# A nanobody against a LytTR-type domain

The target was an HTH LytTR-type domain-containing protein from Bacteroidota.

Target sequence: MDNFLNIQKPNIENGLISVRLNGRINFIKTSDLILLNSDLNYTEMHLVGGKKIVSSRTLLLFEGALKPDQNFIRANRSQLINVNHIQNLIFSQKSKRILLSNGEIIAVSRRKFPMVENHLKSTRL

Starting nanobody, numbered sequentially along the chain: QVKLQESGGGLVQPGESLTLSCAVSVRIRDFDLVGWYRQAPGKQREMVASIGGLGRAFYLDSVKGRFTVSRDNTKNTVKLQMNSLKPEDTAIYYCNAKRFTDDGAYDYWGQGTQVTVSS

Backbone model:
């Protein structure tokens, strides 16, 4: 019974997140997660090596499951990012953006940007 | 005008090392990403190593553990240390710098330097 509950919700254990794919449970290293995108009620996970995985679970559920990892920050309404995959912070007149290790550029809301900066300061120690 | 000039290429034996250097005519910290690409005859250009303003490096899987990219913001240089070279590393190596602005994404390329590892 408890194992079925883990299948229903994303869960993190020992640096792995469990994800149901094609009726099977798959384990993904959280260090391999670069970015999670909300697509309606689905979550698209972007992994190292150009791999993408789609889950039927919402981004909010993933955000909650990944919170203990402390390396995942909600950058905007639709995107959760792994700060260990940030290559650079891009400052421009129109926006503050993040360059990720896979070359993707993510807009960061004004409210969330200080959280990203503080997190980067603490991980650089 | 942004200019990138590579140096350090040459002919080496398998297992030997080379250091590539890229001199950048402007401040390296004005770029969001700098790094190295390579292109072997008949193949597509591929990213070998990149390093951003946060000092974090990312590598092509086949070179990970053998190659090291670094940047020197004071000297405005990007270096690629290539250890344990193999014949499959033979290619023209290009320095690349990327800048992202409100107006677009900009790529800057050097002329390339030949690295040949004898078979």
């Amino acid at each position: 019974m408890d194992n079925f509950l883990n299948i229903q919700k994303p869960n993190i254990e020992n640096g792995l997140i469990s994800v149901r794919l094609n009726g099977r449970i798959n384990f993904i290293k959280t260090s391999d997660l670069i970015l999670l995108n909300s697509d309606l009620n689905y979550t698209e996970m972007h992994l190292v090596g150009g791999k993408k995985i789609v889950s039927s679970r919402t981004l909010l559920l993933f955000e909650g499951a990944l919170k203990p990892d402390q390396n995942f920050i909600r950058a905007n309404r639709s995107q959760l990012i792994n700060v260990n995959h940030i290559q650079n912070l891009i400052f421009s007149q129109k926006s503050k953006r993040i360059l990720l290790s896979n070359g993707e550029i993510i807009a960061v809301s004004r409210r969330k940007f200080p959280m990203v900066e503080n997190h980067l300061k603490s991980t650089r120690l | 005008q942004v200019k990138l000039q590579e140096s350090g290429g040459g002919l080496v034996q398998p297992g030997e090392s080379l250091t590539l250097s890229c001199a950048v005519s402007v401040r390296i910290r004005d770029f969001d990403l700098v790094g190295w690409y390579r292109q072997a005859p008949g193949k597509q250009r591929e990213m070998v190593a990149s390093i951003g303003g946060l000092g974090r490096a990312f590598y092509l899987d086949s070179v990970k553990g053998r190659f090291t990219v670094s940047r020197d913001n004071t000297k405005n240089t990007v270096k690629l240390q290539m250890n344990s070279l193999k014949p499959e590393d033979t290619a023209i190596y290009y320095c690349n710098a990327k800048r992202f602005t409100d107006d677009g994404a900009y790529d800057y390329w050097g002329q390339g330097t030949q690295v040949t590892v004898s078979s």

Every structure and effect described here came from comparing computed models, not from measurement.

## CDR2, CDR3 and the target's strands

We began with A57T and F100V. In the binder, A57 of CDR2 had no stable contact, while F100 of CDR3 lay against the target's I90, L99 and I105. The prediction was that, if tested, this design should come out ahead of the starting one. V100 kept I90 and I105, the binder's K98 took over L99, and its D102 gained a salt bridge to the target's R97. T57 found no partner. The smaller valine may have let CDR3 settle, although the mutations were not separated. Both stayed in the parent sequence, the best design so far.

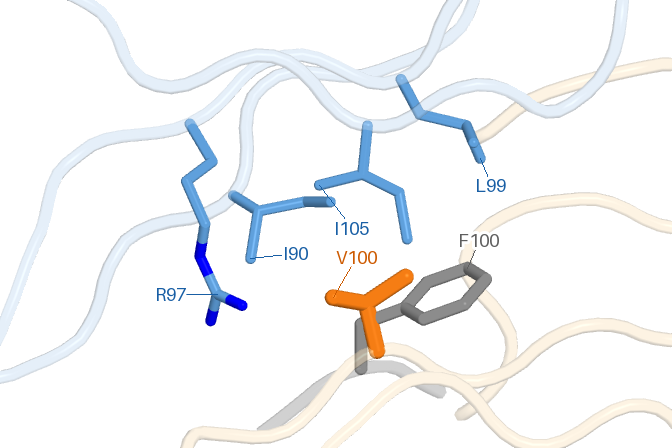
F100V beside target I90, R97, L99 and I105, with the old side chain gray, the new one orange and the target blue. In every panel, a dashed line is a polar contact in that particular model; the text follows the consensus of the predictions, so the two can differ.

Next came G53S and K98R. G53 shared a backbone hydrogen bond with the target's Q87, and K98 rested on its L99. Predicted binding got much worse. S53 bonded to the target's N88 instead, and R98 left L99 for the backbone of its G103. Either exchange could have been costly, and we kept neither.

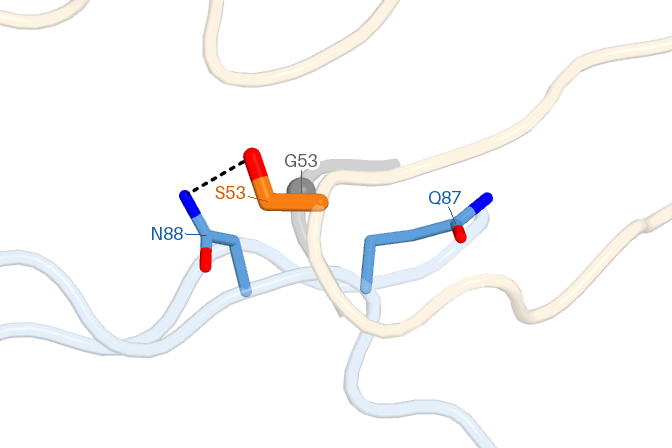
G53S with target Q87 and N88.

We then paired K98E with V100F, changing the residues that covered the target's L99, I90 and I105. The modelled binder held on more loosely than the parent sequence. Phenylalanine regained L99, but E98 had no lasting contact and the salt bridge to the target's R97 vanished. Lysine with valine apparently suited this patch better, so that pair remained.

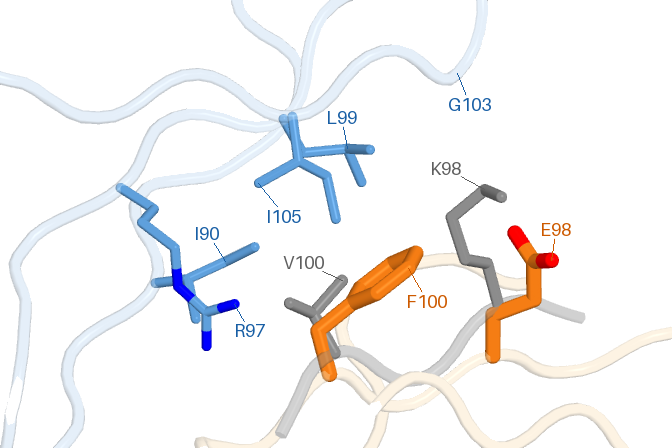
V100F and K98E with target I90, R97, L99, G103 and I105.

## Around the target's Q87 and N88

L33V shortened a CDR1 side chain that touched the target's Q87 and L99. When we put it in, predicted affinity rose. Valine retained only L99, while the backbone of the binder's G52 gained a hydrogen bond to Q87. Less bulk perhaps let CDR2 sit closer. V33 joined the parent sequence.

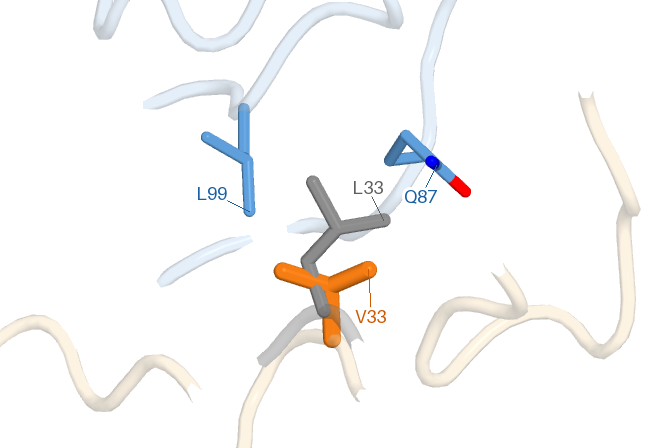
L33V with target Q87 and L99.

G52R and D102S replaced that glycine and the CDR3 aspartate engaging the target's S92, K94 and R97. Binding-wise, the design was predicted to be severely impaired, and we dropped it. It could not be placed reliably on the target, so any explanation is tentative: arginine may not have fitted, and serine could not form a salt bridge.

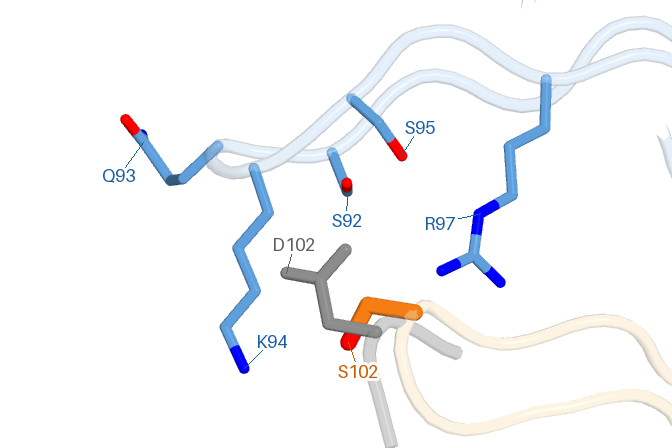
D102S with target S92, Q93, K94, S95 and R97.

G52L came with F58Y. G52 bonded to the target's Q87, and F58 leaned on its H85, Q87 and S101. If tested, this design was expected to finish far behind the parent sequence. The binder shifted, with L52 against the target's N88 and L99, and Y58 bonding to Q87 and N88. Its D32, V33 and S50 all lost contacts. Crowding at position 52 would fit both substitutions there, though neither was tried alone. The parent sequence stood.

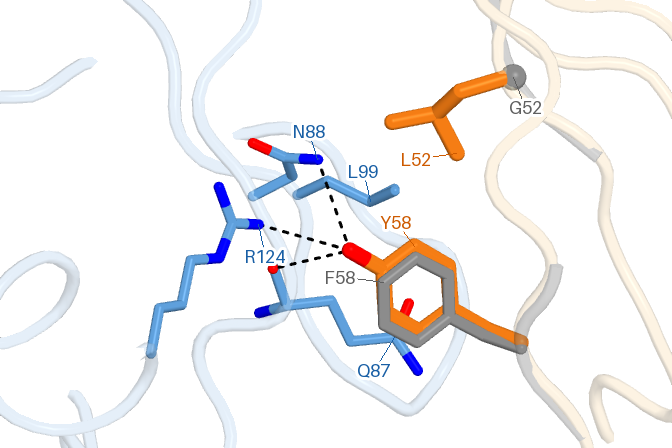
F58Y and G52L with target Q87, N88, L99 and R124, the old binder overlaid on the new pose.

L54N altered a CDR2 leucine nestled among the target's I86, Q87, N88 and L120, with a backbone bond to Q87. Here, modelled binding got far worse. Asparagine made no persistent contact, and the binder's G52, G53 and R56 lost hydrogen bonds. Leucine's hydrophobic bulk had probably steadied the loop, and we retained it.

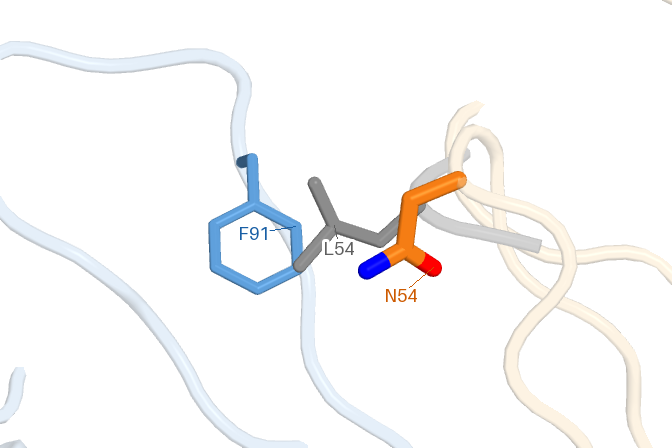
L54N with target F91, the old binder overlaid on the new pose.

We followed with G53Y and D102E, at the glycine bonded to the target's Q87 and the aspartate paired with its R97. This binder was predicted to grip more loosely than the parent sequence. Y53 lay against the target's N88, but both it and L54 lost their backbone bonds to Q87. E102 kept a bond to the target's S92 without the salt bridge, suggesting that length mattered as well as charge. Neither mutation was adopted.

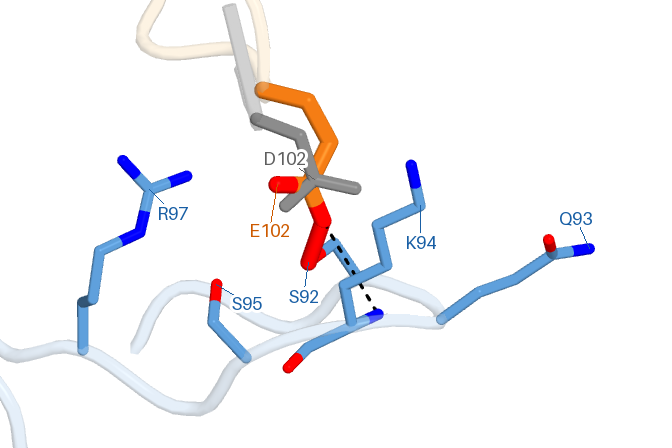
D102E with target S92, Q93, K94, S95 and R97.

L54S returned to the leucine lying between the target's I86 and L120. With serine there, predicted affinity fell. Serine bonded to the backbone of the target's I86 and Q87, but leucine's packing was gone, as was R56's bond to I86. The new bonds may explain why serine cost less than asparagine. Leucine stayed.

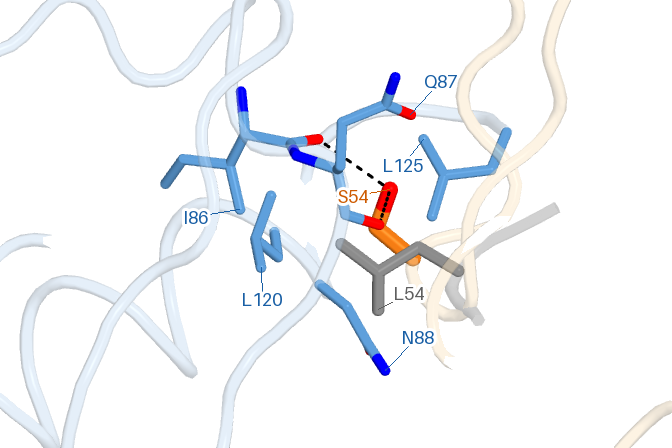
L54S with target I86, Q87, N88, L120 and L125.

D32L changed a CDR1 aspartate that hydrogen-bonded to the target's N88 and touched its I90. In the model, binding was badly impaired. Leucine contacted both residues, but could bond to N88 only through its backbone. In CDR3, T101 and D102 lost their links to the target's R97, and D102 also let go of S92. Aspartate may have helped position both loops, and it remained.

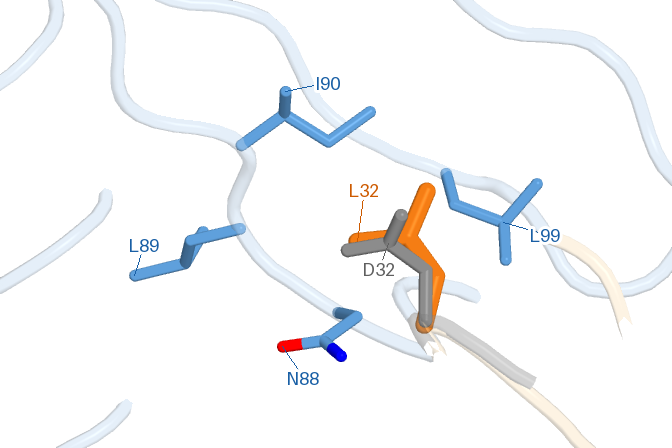
D32L with target N88, L89, I90 and L99.

D32M and L54M put methionine at both sites flanking the target's N88. The expectation was that this design would trail far behind the parent sequence. M32 made no hydrogen bond, M54 touched only N88, and the binder's G52 and G53 lost their bonds to the target's Q87. Hydrophobic character alone did not seem sufficient, and we discarded the pair.

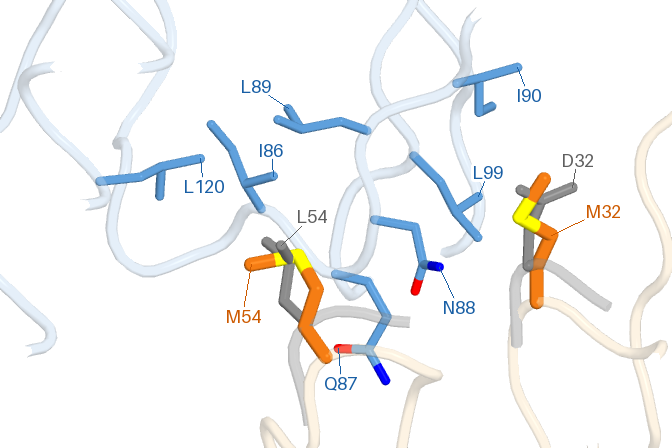
L54M and D32M with target I86, Q87, N88, L89, I90, L99 and L120.

## The CDR2 loop and its neighbours

We then combined R29E and R56Y. R29 in CDR1 had no regular partner, while R56 in CDR2 bonded to the backbone of the target's V83 and I86 and touched its N84. This time, predicted binding got better. The binder shifted, and Y56 settled among the target's L89, L120, K121, R124 and L125. The framework residue M47 reached the target's Q87 and S101, L54 now rested on its F91, and G52 gave up its bond to Q87.

An aromatic ring suits leucines and the long hydrocarbon stems of lysine and arginine. That made Y56 the likelier contributor, since E29 still had no partner, but neither was isolated. Both entered the parent sequence.

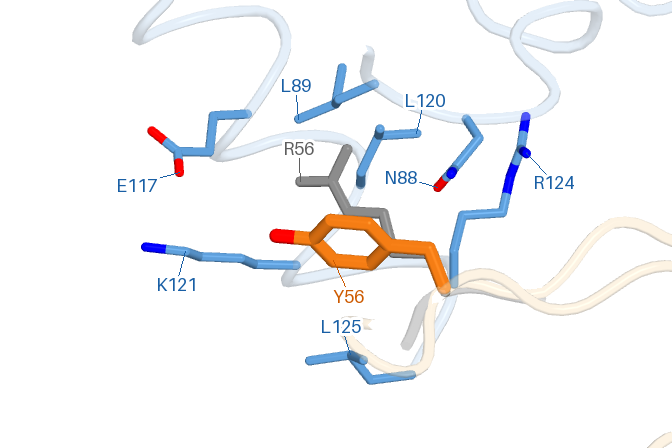
R56Y with target N88, L89, E117, L120, K121, R124 and L125, the old binder overlaid on the new pose.

S50G removed a small side chain that touched and hydrogen-bonded to the target's Q87. Afterwards, the binder was predicted to hold on far more loosely than the parent sequence. No dependable pose emerged. Losing the hydroxyl, or making the backbone more flexible, could account for that. We kept serine.

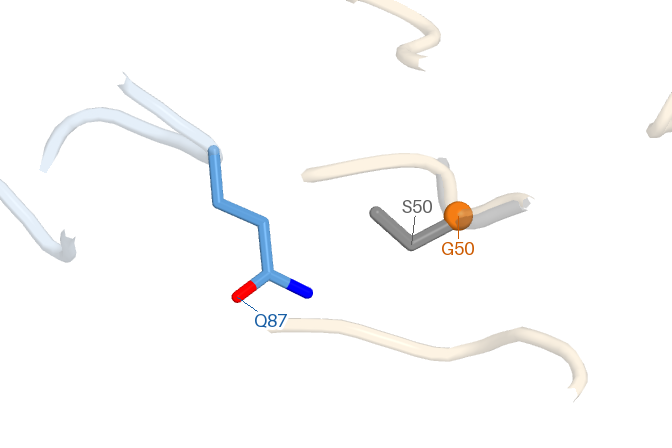
S50G with target Q87, the variant overlaid on the earlier design's pose.

L54E and Y56W changed the leucine on the target's F91 and the tyrosine beside its L89 and L120. With these in place, predicted affinity roughly held. The pose moved again. W56 covered much the same patch and added the target's E117, while E54 still touched F91 but lay near E117's like charge. Gains and losses may have cancelled, or position 54 may have mattered less in this pose. The parent sequence was unchanged.

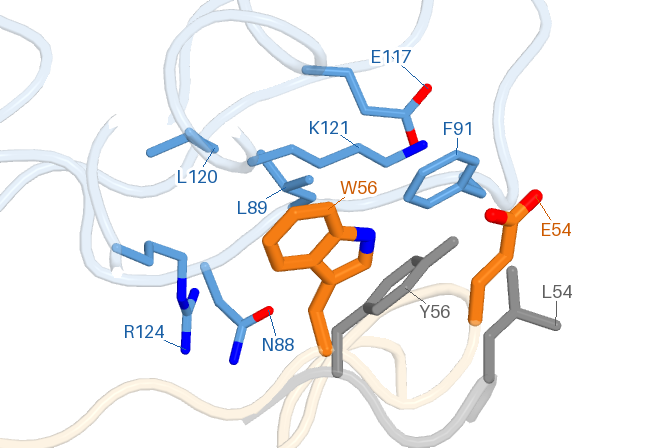
Y56W and L54E with target N88, L89, F91, E117, L120, K121 and R124, the old binder overlaid on the new pose.

G55T added a side chain where CDR2 only grazed the target's R124 and L125. The design's computed binding was strongly impaired. Threonine found no partner, the binder's V33 and S50 lost packing against the target's Q87, and Y56 lost its K121. The loop may have needed a backbone shape that glycine adopts easily and branched threonine resists. Glycine stayed.

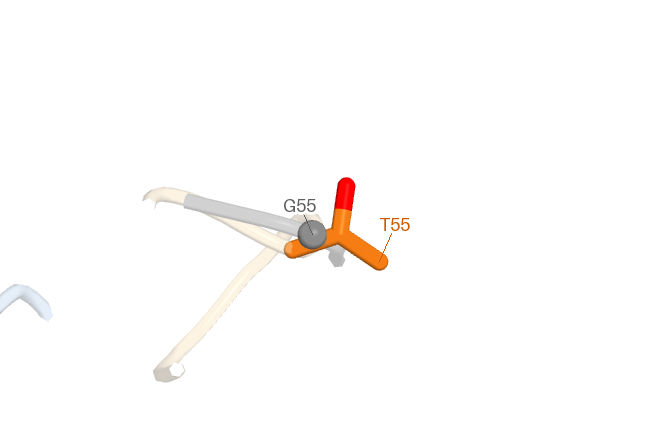
G55T, with the old binder overlaid on the new pose and no target residue near enough to draw.

G55T also appeared alongside V100L, which lengthened the valine on the target's I90 and I105. If tested, this design was expected to land well behind the parent sequence. L100 added contact with the target's R97, but the binder shifted and lost the backbone bond from its D32 to the target's N88. Since G55T alone was already damaging, this said little about leucine. We carried neither forward.

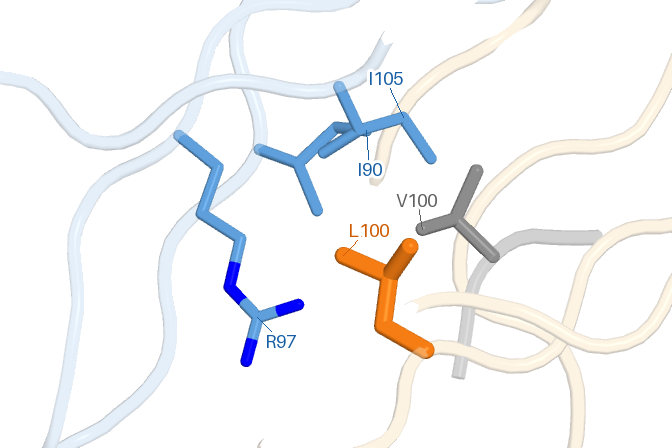
V100L with target I90, R97 and I105.

## The whole interface

The best design carried R29E, L33V, R56Y, A57T and F100V. Its predicted binding was far better than the starting design's, and its interface was modelled with confidence.

Final sequence: QVKLQESGGGLVQPGESLTLSCAVSVRIEDFDVVGWYRQAPGKQREMVASIGGLGYTFYLDSVKGRFTVSRDNTKNTVKLQMNSLKPEDTAIYYCNAKRVTDDGAYDYWGQGTQVTVSS

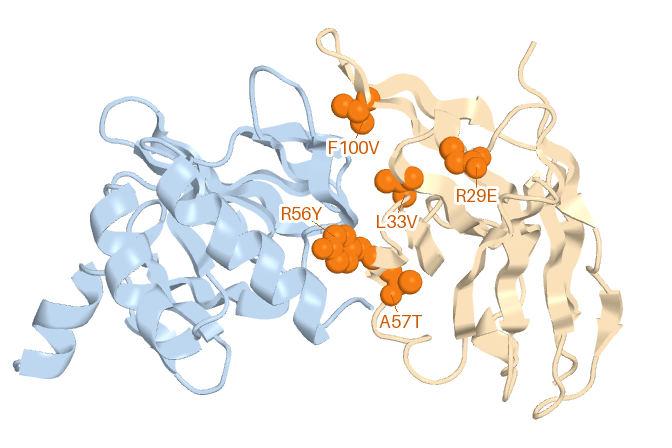
The final complex, with the target pale blue, the binder pale orange and the side chains that differ from the start as orange spheres.

The predictions favored a binder that surrounded the target's Q87 with a hydrogen-bonding serine at 50, a compact valine at 33, and the larger M47 and F58. They favored an aromatic residue at 56 against the target's L89, L120, K121, R124 and L125, with T57 beside it bonding to R124. In CDR3, the preferred combination was K98 on the target's L99, a small hydrophobic V100 on its I90 and I105, and a short acidic D102 paired with its R97.

The models argued against making the binder's D32 hydrophobic, removing the side chain of S50, or putting threonine at 55. They also favored keeping glycine at 52 and 53, although those were only changed alongside other mutations. Leucine was preferred at 54 in the earlier pose, while glutamate was tolerated with W56 in the later one. New contacts were generally not worth having when the loops lost their existing hold on the target's Q87, N88 or R97.